# Edits to a helical minibinder against the phosphatase SixA

The target is SixA, a putative phosphohistidine phosphatase from Chlorobiaceae.

Target sequence: MKTLYLVRHAKSSWENALQSDFDRPLNERGLKSAPLMAELLKGKNVTPDMIVSSPANRAITTAGIFAGILGYPVEKIMQNMEIYTGRNSALLQIVQTLPDNCSSAVLFGHNPVMTDFSNFMTGEHLDNMVTCGVVRIDMDNCSWKDACERSGKLVWYEYPKKHE

Starting binder sequence: MEEEFEAVQEMESIMDEFAVINYKIEKALEKIEKEFPSEESDRFVAAVKAFMAIIRLPLRKVDNVLDAIEDRQERRERRRRRRNQ

Structure prediction before any mutation:
Amino acid sequence: MKTLYLVRHAKSSWENALQSDFDRPLNERGLKSAPLMAELLKGKNVTPDMIVSSPANRAITTAGIFAGILGYPVEKIMQNMEIYTGRNSALLQIVQTLPDNCSSAVLFGHNPVMTDFSNFMTGEHLDNMVTCGVVRIDMDNCSWKDACERSGKLVWYEYPKKHE
Amino acid sequence: MEEEFEAVQEMESIMDEFAVINYKIEKALEKIEKEFPSEESDRFVAAVKAFMAIIRLPLRKVDNVLDAIEDRQERRERRRRRRNQ
């Protein structure tokens, strides 16, 4: 049994038009919703074995907030640029190369690819993952390398507005 | 989710996608500056950077409008839930 969590980064700021998109930070709403959702995962007893994040500021900051609340060492968060620039095939490759001694992993990334990848993995038809939305996908595979299209089951989708 | 909230969330996703494309353009421009320095390439890079900066200006205002719509819907929904309990 492998469990994959997909997280779209929390809401980010558009206040600085001259700032590179890579460096765009979370806004005040995002800074409230990220700990809210991390506490939700903690209450569900989510203890990730591995966290992989886009290195973009808004994603890695969201991942750091989640890690702190979940008791995951922030310095162990893996960063992978392909989550920022890639599509389904890049995310699938990341999942397929996860170590098999990890039973659970959390990926922090961006739309539309987070929504698209969730639908790719599960065969579901989510229209849009909202900011700081979290999808749980369970795979009955013994190895991450066997992950493929429709190999996972959508267990739940949680987002801040359900819990505010 | 209500239709207005879904449209707001879809627009936010489109803005994110647009922003990632802008980042890729910026990185390509940095490569041009480094690998092919000349007055002509400098002017081209400056023009594209100015264009991208101009495009980014309205995104703040669009986001503010989307946030206002979302906040209004959240307040309506919380009031409705309280009345129905």
């Amino acid at each position: 049994m492998k469990t994959l969590y997909l997280v779209r980064h929390a809401k980010s700021s558009w206040e600085n038009a001259l700032q590179s998109d890579f460096d765009r930070p979370l806004n005040e709403r995002g800074l409230k919703s990220a700990p809210l959702m991390a506490e939700l995962l903690k209450g569900k007893n989510v203890t990730p074995d591995m966290i992989v994040s886009s290195p973009a500021n808004r994603a890695i900051t969201t991942a750091g907030i989640f890690a702190g609340i979940l008791g995951y060492p922030v310095e162990k968060i893996m960063q992978n640029m392909e989550i920022y620039t890639g599509r389904n095939s890049a995310l699938l490759q990341i999942v397929q190369t996860l170590p098999d001694n990890c039973s659970s992993a959390v990926l922090f990334g961006h739309n539309p690819v987070m929504t698209d990848f969730s639908n790719f993995m599960t065969g579901e038809h989510l229209d849009n993952m909202v900011t700081c939305g979290v999808v749980r996908i369970d795979m009955d595979n013994c190895s991450w390398k066997d992950a493929c299209e429709r190999s996972g089951k959508l267990v739940w989708y949680e987002y801040p507005k359900k819990h505010e | 989710m209500e239709e207005e909230f879904e449209a707001v969330q879809e627009m936010e996703s489109i803005m994110d996608e647009f922003a990632v494309i802008n980042y890729k353009i910026e990185k390509a421009l940095e490569k041009i500056e480094k690998e092919f320095p000349s007055e002509e390439s400098d002017r081209f890079v400056a023009a594209v950077k100015a264009f991208m900066a101009i495009i980014r200006l309205p995104l703040r205002k669009v986001d503010n409008v989307l946030d206002a719509i979302e906040d209004r819907q959240e307040r309506r929904e919380r009031r409705r839930r309280r009345r129905n309990q």

All structures and outcomes here are computational predictions of the interface, not measurements.

1. The predicted affinity conferred by Y23W about equals that of the template, the best design so far and here the starting binder. In the binder's first helix, Tyr23 rests against the target's Phe22, Met81 and Tyr84. Tryptophan keeps these neighbors and also reaches Thr85, so the patch seems to accept a larger ring without rewarding it. Tyr23 stays.

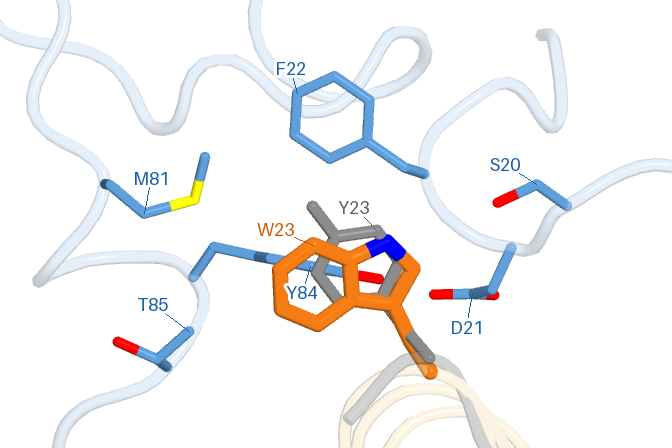
Y23W near target Phe22, Met81, Tyr84 and Thr85, with the old side chain gray, the new one orange and target residues blue. Only one of the repeated predictions is pictured each time, with dashes for its possible hydrogen bonds; the text follows the consensus of the predictions, so the two can differ.

2. With R56M, the binder is predicted to perform like the template. Arg56, in the second helix, hydrogen-bonds to the backbone of target Ala17, whereas methionine only grazes target Trp14. The salt bridge from binder Asp63 to target Lys11 also disappears. Neither link appears essential here, and the edit is set aside.

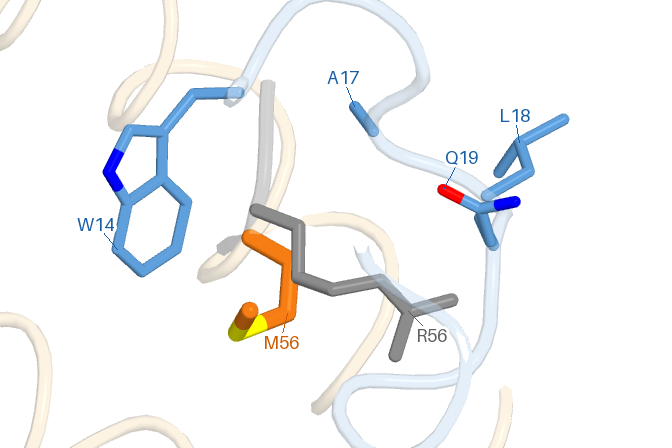
R56M beside target Trp14, Ala17, Leu18 and Gln19.

3. The mutant combining E12K and R81M may well bind less tightly than the template, and the prediction gives it no reliable placement. Glu12 had paired with target Lys11, while Arg81 had only brushed target Lys161. A lysine facing a lysine could be repulsive, but the effects of the two edits cannot be separated. Both are dropped.

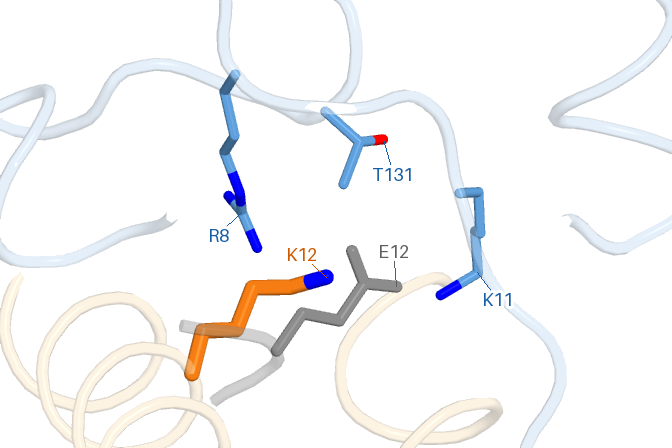
E12K beside target Arg8, Lys11 and Thr131.

4. Once Q9E is made, the modelled interaction with the target is strengthened. Gln9, in the first helix, lies against target Val130 and makes a backbone hydrogen bond with Asn128. Glutamate keeps the Val130 contact and forms a salt bridge with target Arg8. This charge pairing probably outweighs the loss of the Asn128 bond and of the bridge from binder Asp63 to target Lys11. The mutant becomes the template.

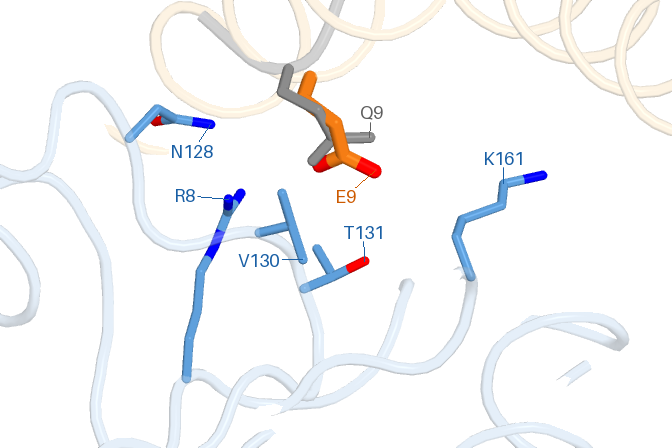
Q9E among target Arg8, Asn128, Val130, Thr131 and Lys161.

5. The computed affinity conferred by L59A trails that of the template. Leu59, in the second helix, packs against target Trp14, and the alanine mutant finds no dependable binding position. A methyl group is probably too short to cover the indole ring as leucine does. Leu59 is retained.

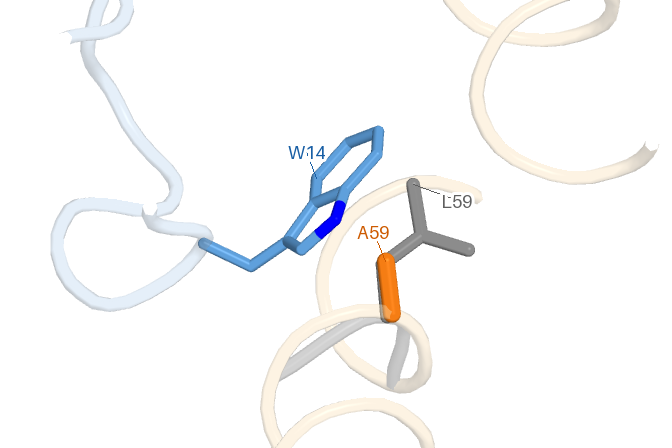
L59A next to target Trp14.

6. With E12Y, the binder is predicted to outperform the template. Tyrosine gives up the salt bridge to target Lys11 and makes only light contact with Arg8, Lys11 and Trp14. Elsewhere, binder Glu9 gains a backbone hydrogen bond with target Asn128, and binder Arg60 leaves Trp14. These contacts do not clearly explain the gain. Tyr12 enters the template.

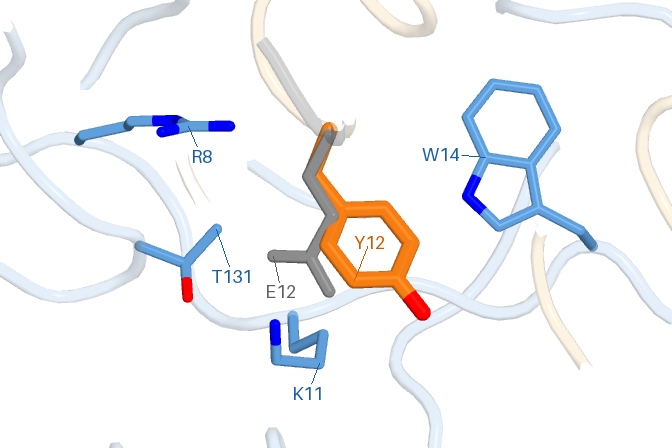
E12Y among target Arg8, Lys11, Trp14 and Thr131.

7. Taken alone, the E9Q mutant is expected to bind far less tightly than the template. By now Glu9 bridges to target Arg8 and Lys11 and hydrogen-bonds to Asn128 and Thr131. With the neutral amide restored, no convincing complex forms. The starting binder tolerated glutamine, so the charge may matter more now that neighboring Glu12 is gone. Glu9 stays.

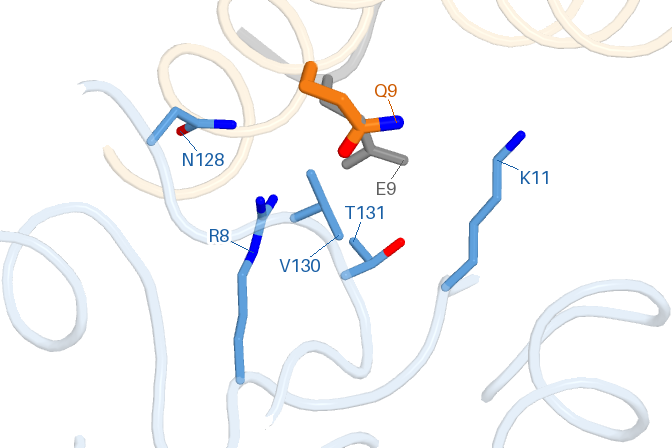
E9Q among target Arg8, Lys11, Asn128, Val130 and Thr131.

8. Once Y12F is made, the predicted interaction is severely undermined. The edit removes only a hydroxyl from a ring that skims target Arg8, Lys11 and Trp14, yet the binder's placement becomes uncertain. An oxygen-bearing tip, which glutamate also offered, may suit these basic surroundings, though no specific bond accounts for so large an effect. Tyr12 is kept.

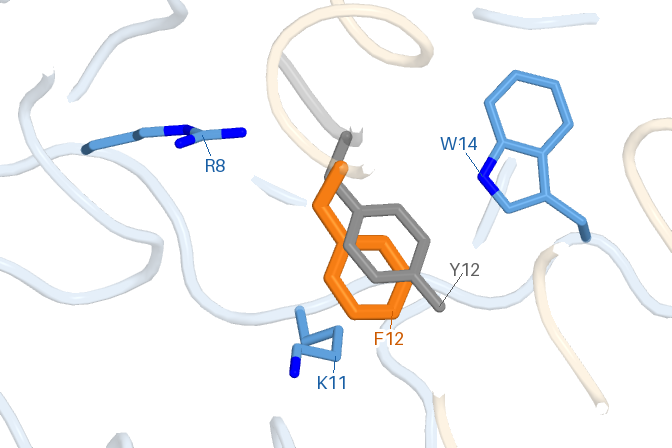
Y12F beside target Arg8, Lys11 and Trp14.

9. The predicted affinity conferred by A19N falls far below that of the template. Ala19, in the first helix, fits against target Trp14 and Asp21, and the asparagine mutant has no well-defined bound position. The space probably cannot hold a larger, polar side chain. The edit is discarded.

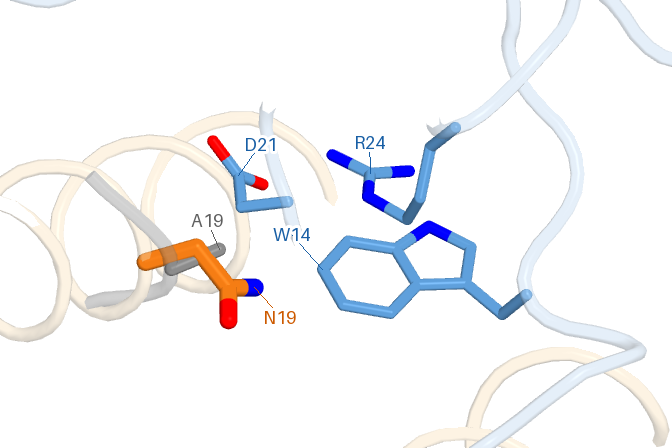
A19N beside target Trp14, Asp21 and Arg24.

10. With E74I, the binder is computed to underperform the template by a wide margin. Glu74, in the second helix, forms salt bridges with target Arg29 and Lys161, whereas isoleucine scarcely reaches Arg29. Binder Ser13 also loses its hydrogen bond to target Arg8, although binder Arg60 returns to Trp14. The bridges seem worth more than relief from the like charge of nearby target Glu164. Glu74 remains.

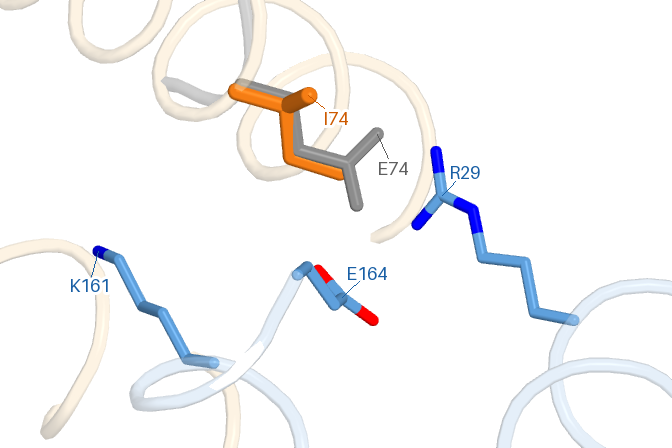
E74I near target Arg29, Lys161 and Glu164.

11. Taken alone, the M15L mutant is predicted to bind much less tightly than the template. Both side chains lie against target Trp14 from the first helix. Binder Asp16 gains a bridge to target Arg58, while binder Glu9 loses its backbone bond with Asn128. These shifts hardly explain the drop, though branched leucine may fit the ring less well than flexible methionine. Met15 stays.

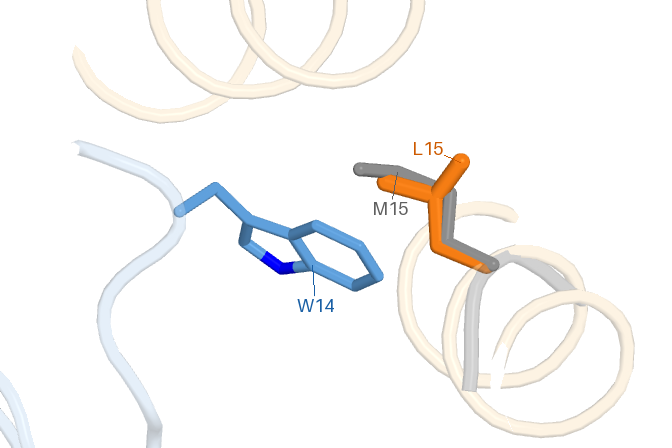
M15L against target Trp14.

12. Once V20I is made, the computed interaction is strengthened. Val20, in the first helix, contacts target Tyr84, and isoleucine extends that contact to His110. Binder Asp16 also gains a salt bridge with target Arg58. The extra carbon plausibly fills spare room while keeping valine's branched shape. This mutant is the new template.

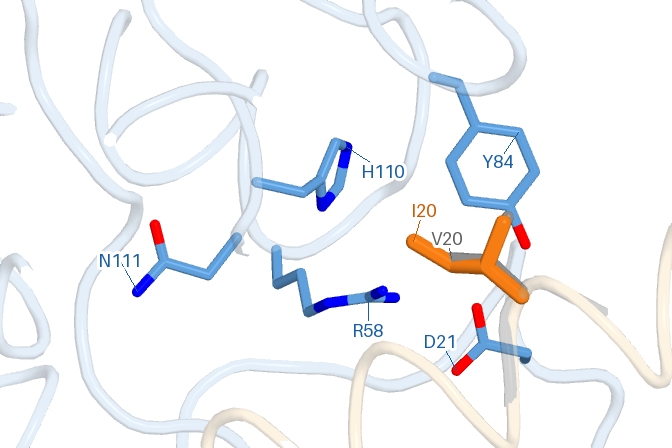
V20I among target Asp21, Arg58, Tyr84, His110 and Asn111.

13. The modelled affinity conferred by D16W trails that of the template by far. Asp16 sits in a basic cluster, pairing with target Arg8, Arg24 and Arg58. Tryptophan removes the charge and adds considerable bulk, either of which could explain why the mutant does not dock reliably. Asp16 is retained.

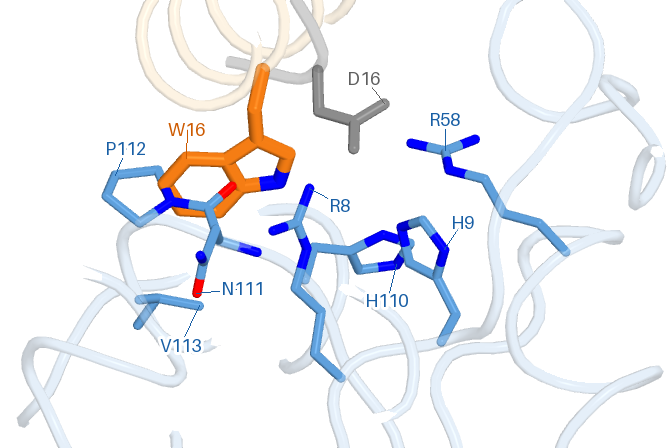
D16W laid onto the earlier design's pose, among target Arg8, His9, Arg58, His110, Asn111 and Pro112.

14. With R60K and E70L together, the binder is predicted to outperform the template. In the second helix, Lys60 preserves arginine's salt bridge with target Glu15 and adds packing against Trp14. Leu70 still lies on target Arg29 but surrenders glutamate's bridges to Lys11, Arg29 and Lys161. Elsewhere, binder Phe5, Glu9 and Arg56 gain contacts with target Tyr159, Thr131 and Gln19, respectively, while binder Glu9 and Glu74 lose their bridges to Lys11 and Lys161. Better packing may offset the lost charge pairs, but neither edit can be credited alone. Both are carried forward.

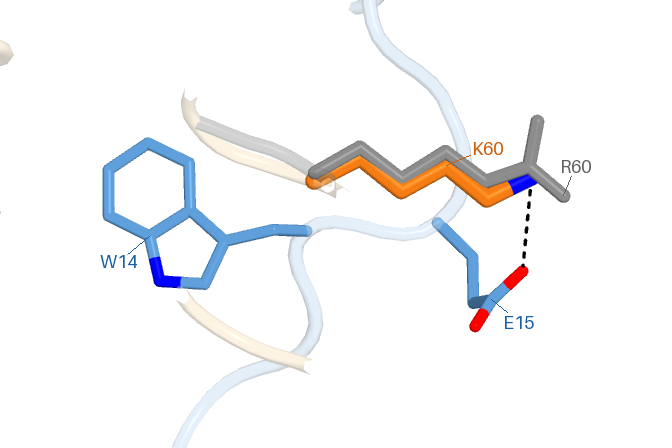
R60K beside target Trp14 and Glu15.

15. The mutant combining S13T and D16E may well bind about as tightly as the template, by prediction. Thr13 keeps serine's hydrogen bonds to target Arg8, Asn111 and Asn128 and also touches Pro112. Glu16 holds target Arg8, His9 and Arg58, loses Arg24, and reaches His110 and the Asn111 backbone. Binder Glu9 regains Lys11 but loosens its hold on Thr131, and binder Phe5 leaves Tyr159. Gains and losses appear to cancel, and neither edit is kept.

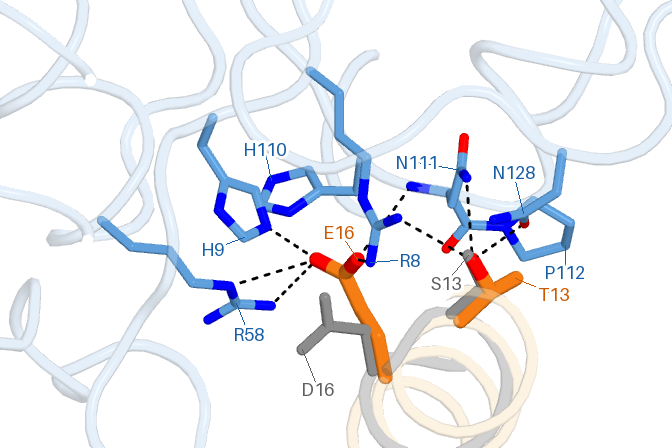
D16E and S13T among target Arg8, His9, Arg58, His110, Asn111, Pro112 and Asn128.

16. Once F5Y is made, the predicted interaction is preserved as in the template. Near the start of the first helix, either ring packs against target Val130, Tyr159 and Lys161. The added hydroxyl finds no evident partner, which suggests that the ring does the work. Phe5 stays.

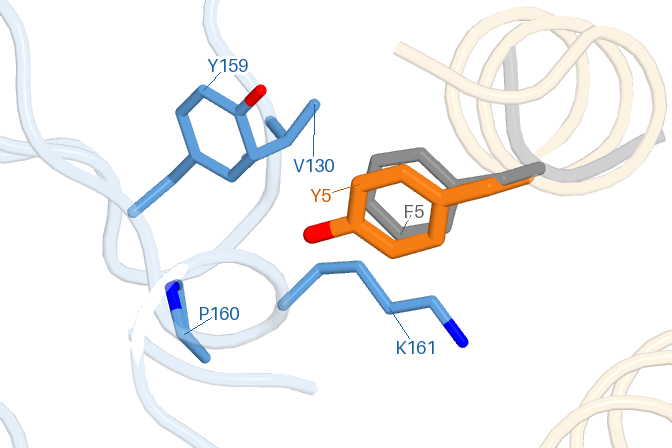
F5Y beside target Val130, Tyr159, Pro160 and Lys161.

17. The computed affinity conferred by D63G with N64F trails that of the template. Asp63 bridges to target Lys11 and rests on Trp14, which glycine hardly touches. Asn64 had grazed target Glu15, and phenylalanine finds no lasting partner. Binder Lys60 gains contacts and Glu9 trades target Arg8 for Lys11, but contacts with Tyr159 and Thr131 slip. Since the Asp63 bridge was dispensable earlier, lost packing or a glycine-weakened second helix may matter more, though neither edit is tested alone. Both are dropped.

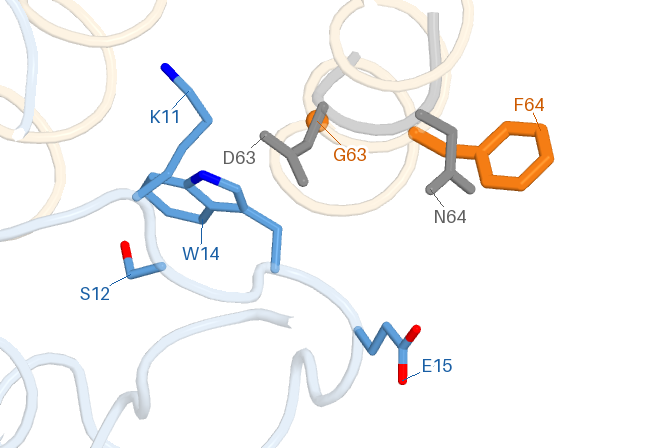
D63G and N64F near target Lys11, Ser12, Trp14 and Glu15.

18. With E10K, the binder is predicted to perform like the template. Glu10, in the first helix, only brushes target Asn128, while lysine packs against it and forms a salt bridge with Asp127. The new pair brings no clear benefit, perhaps because water competes for it at the interface's edge. The template is unchanged.

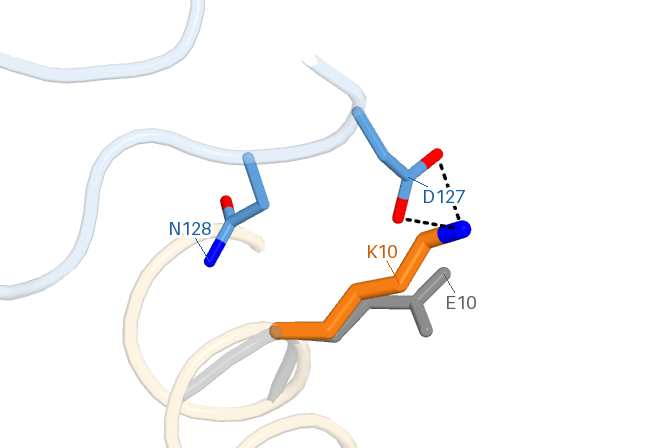
E10K beside target Asp127 and Asn128.

The best design is therefore mutant 14, which carries Q9E, E12Y, V20I, R60K and E70L. Its interface is modelled with confidence, and its predicted binding is far better than that of the starting binder.

Final binder sequence: MEEEFEAVEEMYSIMDEFAIINYKIEKALEKIEKEFPSEESDRFVAAVKAFMAIIRLPLKKVDNVLDAILDRQERRERRRRRRNQ

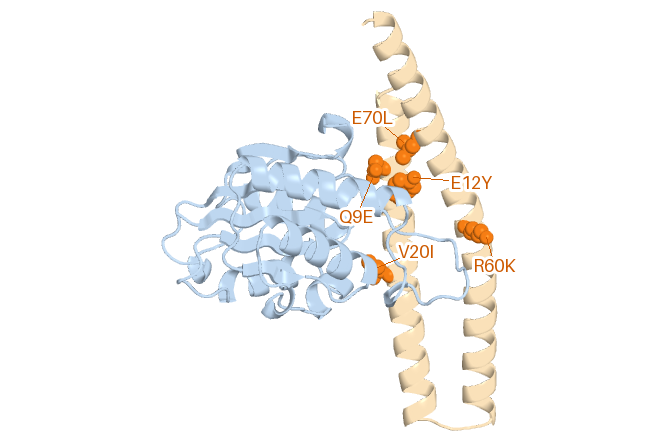
The final complex, with the target pale blue, the binder pale orange and the side chains that differ from the start as orange spheres.

The predictions favor a binder that meets this target's basic residues with well-placed acids: Glu9 at target Arg8, Asp16 at the cluster of Arg8, Arg24 and Arg58, and Glu74 at Arg29. They also favor close nonpolar packing, with binder Met15, a small Ala19 and Leu59 around target Trp14, and Ile20 against target Tyr84 and His110. Tyrosine is the preferred residue tried at binder position 12, and Lys60 with Leu70 is favored as a pair. Binder positions 5 and 23 accept either aromatic ring tried, positions 10 and 56 are tolerant, and Thr13 with Glu16 is an even exchange. The predictions argue against neutralizing position 9 or 74, placing tryptophan at 16, removing the hydroxyl at 12, or reshaping the side chains at 15, 19 and 59 that surround target Trp14.